Nuclear transport factor 2B is a flowering-plant member of a protein family that carries Ran into the nucleus. The site considered here combines several helices with neighbouring loops and a short stretch of β-sheet.

Target sequence: MSQMDPDAVSKAFVEHYYSTFDTNRVGLAGLYQEASMLTFEGQKIQGVQSIVAKLTSLPFQQCKHHISTVDCQPSGPASGMLVFVSGNLQLAGEEHALKFSQMFHLMPTPQGSFYVFNDIFRLNYA

The starting design is a two-helix minibinder of 66 residues: MTEEQAREQARLLRRVKRAQERMVERAEASGAPIGTRAYARALREANVELQRELGKYLAHVGDYAQ

The two are predicted to dock like this:
């Protein structure tokens, strides 16, 4: 029995996540569930309703995420995946991109995809 | 990755994007404001197609990215 390559799957998921964030941010709602939690710069937010409201309210209306690294590993017996992303966030009208780190805890869905169970986002000011 | 594999990957990704657009359209047709519980419920009900297409796409990528 072959297993899907978790590095390739995680990278593809993250690329889709940021493409959606950058072009159709409301569509990110399809990747979260009621049990999901986002911690955004220390602010804890739970549930699809609140997470989508937060993400759509950010002053990042025209932005581009550039991924530098993606690391992943299994999160335990429930077939979950921890994914750690580092990269740069370019905002329209800004000269310098912002460095960021983001951790996703992905859990499988019945449809053979994943959803974001936990999400931690941090701008790296150094 | 072969030209055929790359073409199939692109096709699958287009299906994901279309399913996502349909999900958002159905949620917006509910008339509920974004960020409300009703909007979130409408999105959840419309999300099955997106999850299925995304699952197919991820399976393809996982099989051929080595």

Its first helix lies against target His16, Thr20 and the segment from Val26 to Gly30. Its second runs from target Gln49, past Gly30 and Ser113, to a nonpolar patch formed by Val9, Ala12 and Phe13. All structures and outcomes are computed, with no laboratory measurement behind them. Each variant is built on, and compared with, the best design so far, termed the template. Replacements are always in the binder, and target residues are identified as such.

## Leu13 to Phe, Gln51 to Leu

The form carrying Leu13 to Phe and Gln51 to Leu is predicted to grip the target far less tightly. Leu13 has no lasting contact, whereas Gln51 hydrogen-bonds to target Thr109, Ser113 and the Gly30 backbone. A leucine side chain cannot make these bonds, a plausible cause, but the variant cannot be placed reliably and neither replacement is isolated.

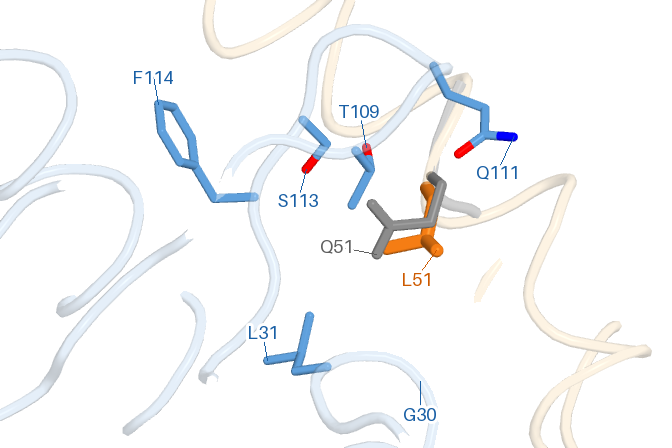
Gln51 (gray) to Leu (orange), overlaid on the template's pose, with target residues including Gly30, Thr109 and Ser113 in blue. Here and below, any dashes link polar atoms that lie close in one sampled model; the text counts only contacts that most of the models share.

## Val24 to Phe, Tyr39 to Arg

For the Val24 to Phe, Tyr39 to Arg variant, predicted binding strength shrinks. Phenylalanine keeps valine's contact with target Val26 and adds Gly27, while arginine loses tyrosine's faint touch on target Val26. Binder Gln20 and Met23 also lose contacts, perhaps displaced by the larger ring, although either replacement could be responsible.

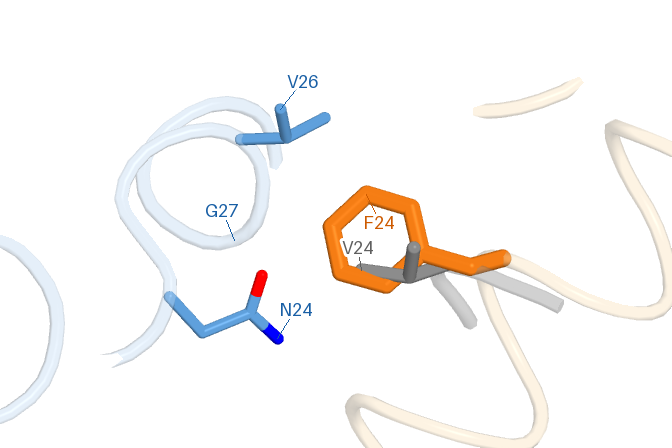
Val24 to Phe beside target Asn24, Val26 and Gly27.

## Leu43 to Val

With Leu43 to Val included, this binder is expected to underperform the template. Leucine rests against target Ala29, which the shorter valine apparently fails to reach here. Nearby, binder Ala40 and Asn47 also lose packing.

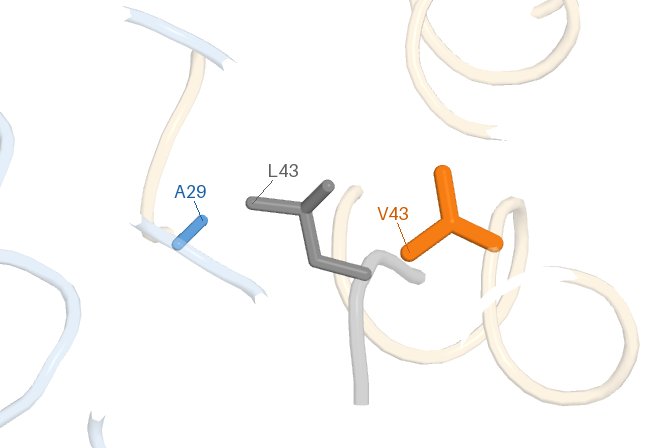
Leu43 to Val beside target Ala29.

## Gln20 to Leu

The Gln20 to Leu variant is assessed next, and its computed binding is on par with the template's. Leucine keeps the packing against target Thr20 and Gly27 but gives up hydrogen bonds to target His16 and Thr20, suggesting that those bonds bring little net benefit.

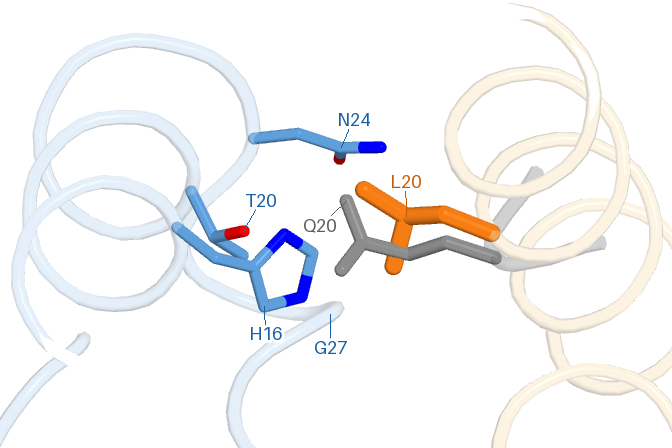
Gln20 to Leu beside target His16, Thr20 and Gly27.

## Gln66 to Leu

Changing Gln66 to Leu yields a looser predicted binder than the template. The terminal glutamine only grazes target Asp5, and leucine makes no stable contact. The binder shifts, and its Gln20 loses the bond to target His16. So small a local change does not readily explain this.

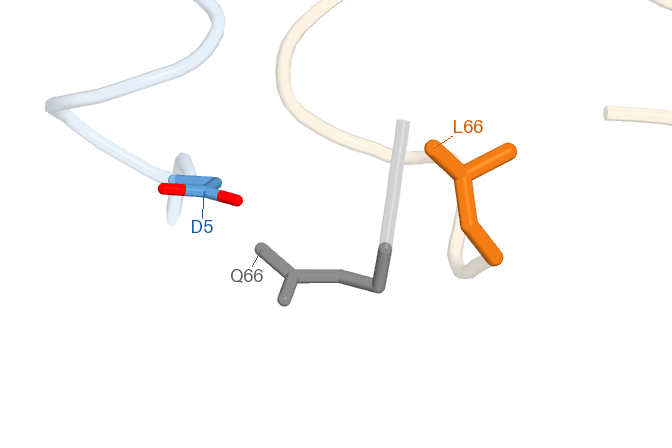
Gln66 to Leu near target Asp5.

## Leu50 to Tyr

The Leu50 to Tyr form is predicted to grip the target far more tightly. Leucine scarcely reaches target Gly30, whereas tyrosine lies against target His16, Gly30 and Leu31 and hydrogen-bonds to that histidine. The ring probably fills underused space while its hydroxyl finds a polar partner. Binder Gln20 exchanges its bond to target His16 for one to the target Gly27 backbone. This variant becomes the template.

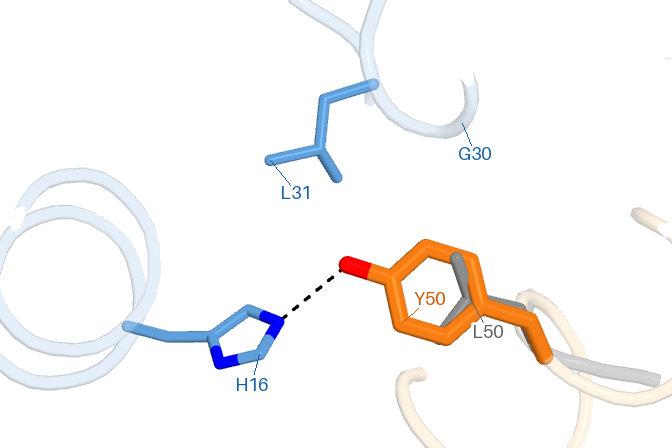
Leu50 to Tyr beside target His16, Gly30 and Leu31.

## Leu43 to Val, Asp63 to Arg

With Leu43 to Val and Asp63 to Arg included, the binder is expected to outbind the template. Valine now preserves the contact with target Ala29. Aspartate brushes target Met4, and arginine brushes target Gln3 as well, which hardly explains the gain. Since valine alone was unfavourable earlier, arginine or the Tyr50 background may matter. Both replacements are carried forward.

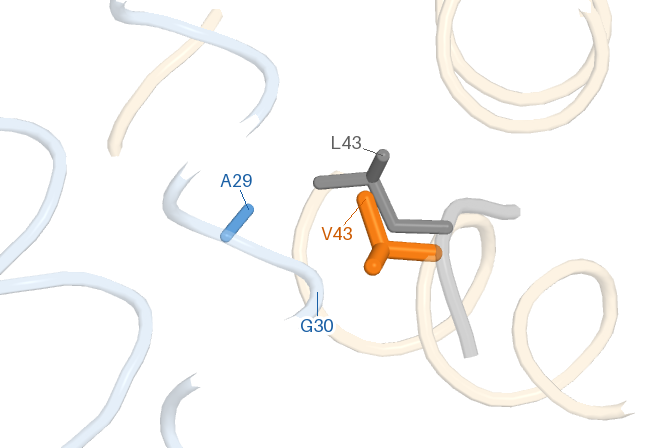
Leu43 to Val beside target Ala29 and Gly30.

## Val24 to Ile

For the Val24 to Ile variant, modelled binding strength persists. Isoleucine extends the packing from target Val26 to Gly27, but binder Gln20 loses its bond to that glycine's backbone. The effects may cancel, and the template is unchanged.

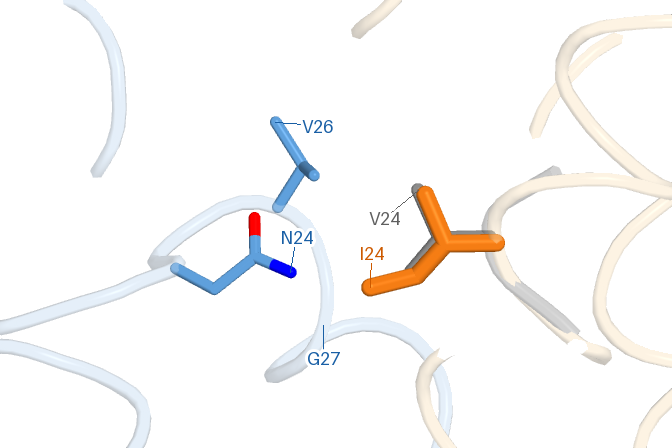
Val24 to Ile beside target Asn24, Val26 and Gly27.

## Val24 to Ile, Ala42 to Val

When Val24 to Ile is assessed with Ala42 to Val, computed binding is level with the template's. Isoleucine makes the same trade as before, and position 42 has no persistent target contact with either side chain. Neither replacement is kept.

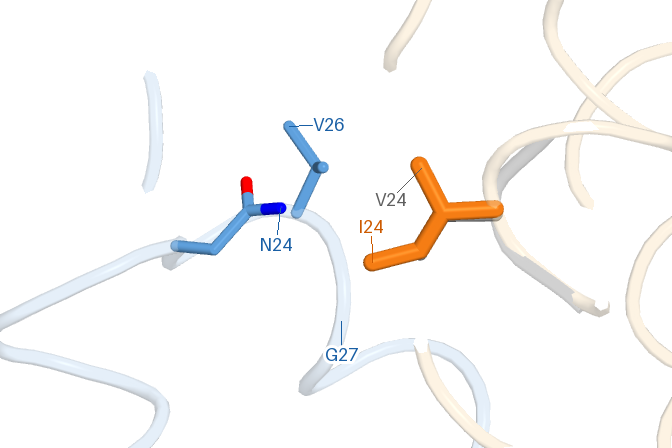
Val24 to Ile in the paired variant, with target Val26 and Gly27.

## Tyr39 to Trp, Gln51 to Thr

Combining Tyr39 to Trp with Gln51 to Thr gives a binder predicted to be as tight as the template. Tryptophan turns glancing contacts with target Val26 and Ala29 into packing and adds target Val52. Threonine sits against target Thr109 and Gln111 without glutamine's hydrogen bonds, and binder Asn47 and Tyr50 lose contacts. Gains may offset losses, and the template stands.

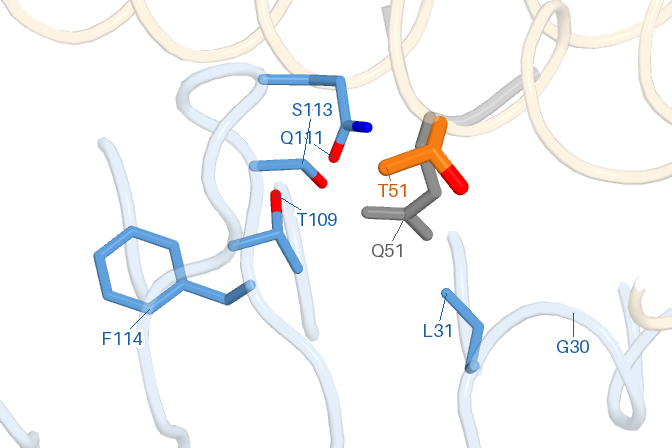
Gln51 to Thr beside target Gly30, Thr109, Gln111 and Ser113.

## Glu21 to Gln

The Glu21 to Gln form is predicted to grip the target just as tightly. Glutamate has no regular partner, while glutamine hydrogen-bonds to target Asn24. Such a bond may merely replace one to water, and the replacement is not retained.

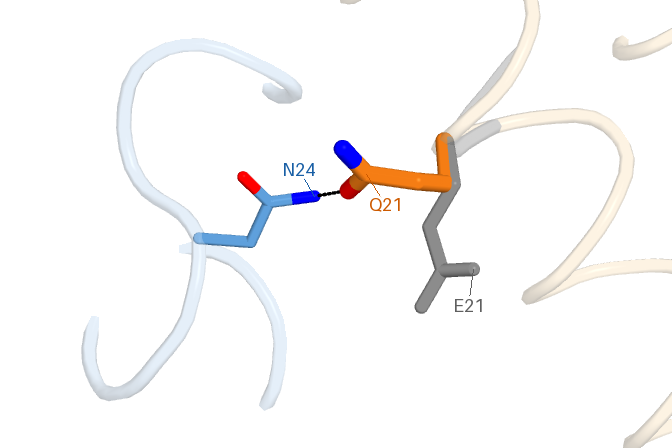
Glu21 to Gln beside target Asn24.

## Asn47 to Glu

For the Asn47 to Glu variant, predicted binding strength holds steady. Asparagine bonds to the backbone of target Gly30, whereas glutamate only skims target Ala29 and Gly30. Binder Gln20 and Ala40 lose contacts too, but Ile34 moves from target Val26 to Val48, Gln49 and Val52, possibly compensating. The template keeps Asn47.

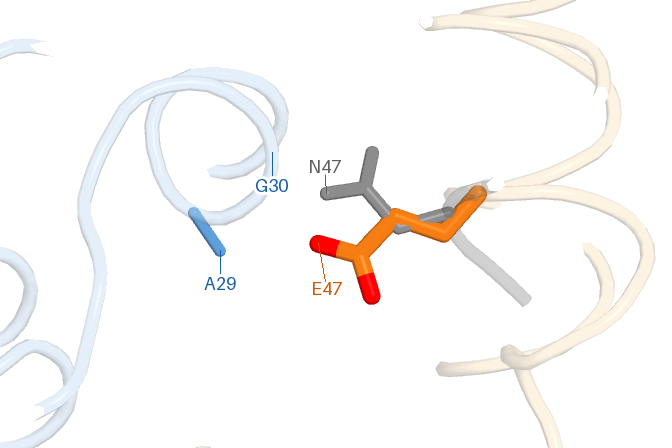
Asn47 to Glu beside target Ala29 and Gly30.

## Leu58 to Phe, Ala59 to Phe

With Leu58 to Phe and Ala59 to Phe included, the binder is expected to track the template closely. Phe58 retains leucine's contacts with target Val9, Ala12 and Phe13 and adds Ser113 and Phe114. Phe59 settles against target Met4, which alanine only grazes. However, binder Tyr50 loses packing with target His16, perhaps cancelling the benefit. Neither replacement is adopted.

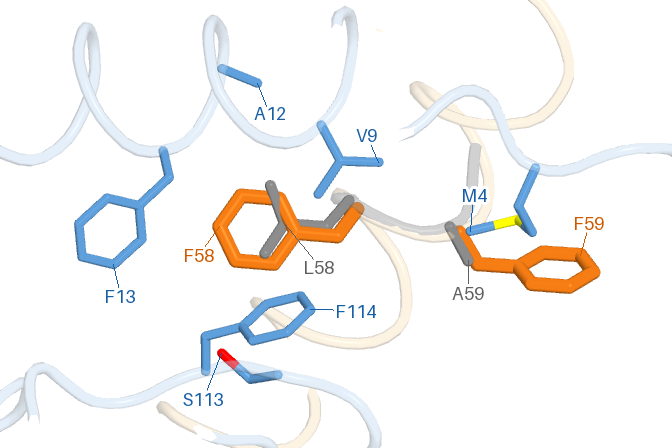
Leu58 to Phe and Ala59 to Phe with target Met4, Val9, Ala12 and Phe13.

## Val16 to His, Thr36 to Leu

Assessed together, Val16 to His and Thr36 to Leu give far weaker computed binding than the template. Binder Val16 lightly touches target His16, as binder Thr36 does target Gln49. The variant has no dependable modelled arrangement, so the cause is unresolved; crowding by the new histidine and an altered loop are both possible.

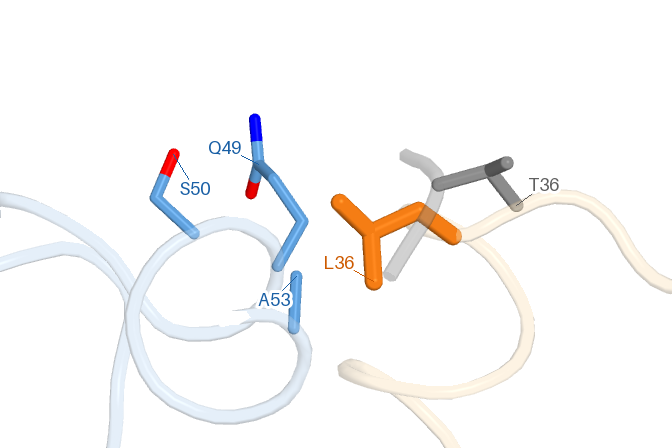
Thr36 to Leu, overlaid on the template's pose, near target Gln49, Ser50 and Ala53.

## Gln20 to His, Asn47 to Asp

Pairing Gln20 to His with Asn47 to Asp produces a looser predicted binder. Histidine keeps the bond to target Gly27 but loses target Thr20, and aspartate loses the bond to target Gly30. Binder Met23 and Val24 shed contacts while Ile34 finds new ones. Earlier variants tolerated lost bonds at each position, so the combination or these particular side chains may be at fault.

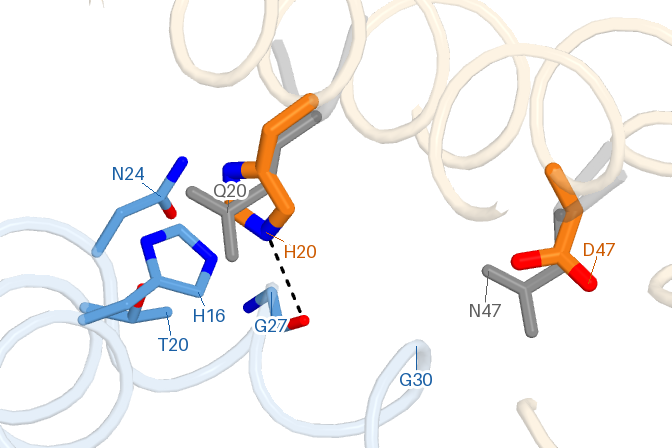
Gln20 to His and Asn47 to Asp with target Thr20, Gly27 and Gly30.

## Ala27 to Ile

The Ala27 to Ile form is predicted to grip the target more tightly. Alanine makes no sustained contact, and isoleucine only brushes target Ala29. The benefit may come through the binder's loop, where Ile34 leaves target Val26 for Val52 and Ala53, and binder Gly35 gains a backbone-to-backbone bond with target Gln49. The replacement is kept.

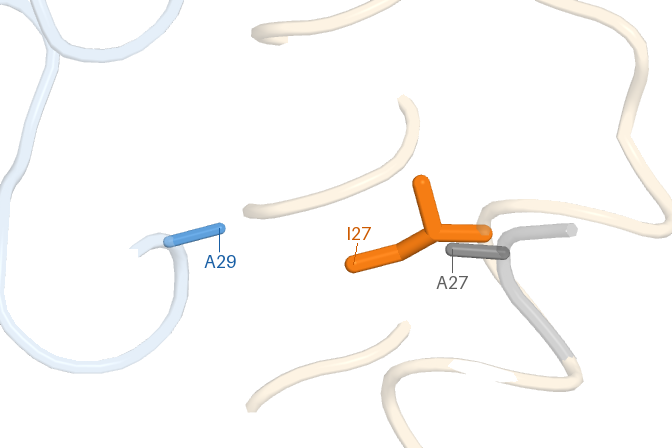
Ala27 to Ile beside target Ala29.

## The preferred design and its interface

The best design combines Ala27 to Ile, Leu43 to Val, Leu50 to Tyr and Asp63 to Arg. Its interface is modelled with confidence, and its predicted binding is far stronger than the starting design's.

Final sequence: MTEEQAREQARLLRRVKRAQERMVERIEASGAPIGTRAYARAVREANVEYQRELGKYLAHVGRYAQ

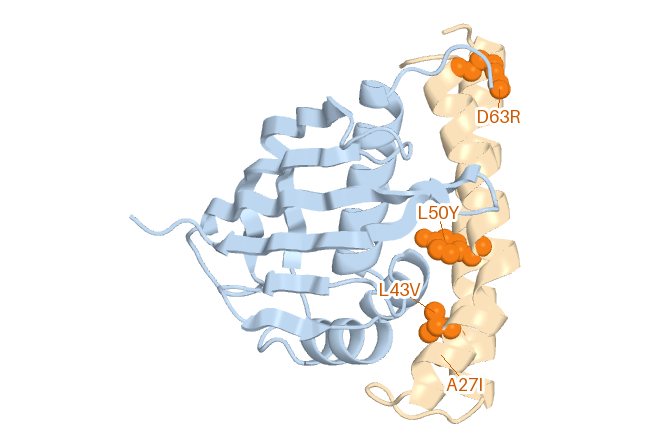
The final complex, with the target pale blue, the binder pale orange and the changed side chains as orange spheres.

The predictions most clearly favour tyrosine at binder position 50, offering both a ring and a hydrogen-bonding group to target His16. Beside it, the amides of Asn47 and Gln51 engage the target Gly30 backbone, with Gln51 also bonding to target Thr109 and Ser113, although some variants lose these bonds without net cost. Nonpolar side chains at 54, 58 and 61 cover the target helix from Ala8 to His16. At the other end, isoleucine is favoured at 27, apparently helping to seat the loop, and position 43 seems to need an aliphatic side chain that reaches target Ala29. In the final model, binder Arg44 also forms a salt bridge with target Glu34.

The predictions disfavour leucine at 66 and the pairs Phe13 with Leu51, His16 with Leu36, Phe24 with Arg39, and His20 with Asp47, all in the binder, without singling out either member of a pair. Extra bulk at 58 and 59 or an extra hydrogen bond at 21 brings no predicted gain, so a new contact is best judged together with its effects on the rest of the interface.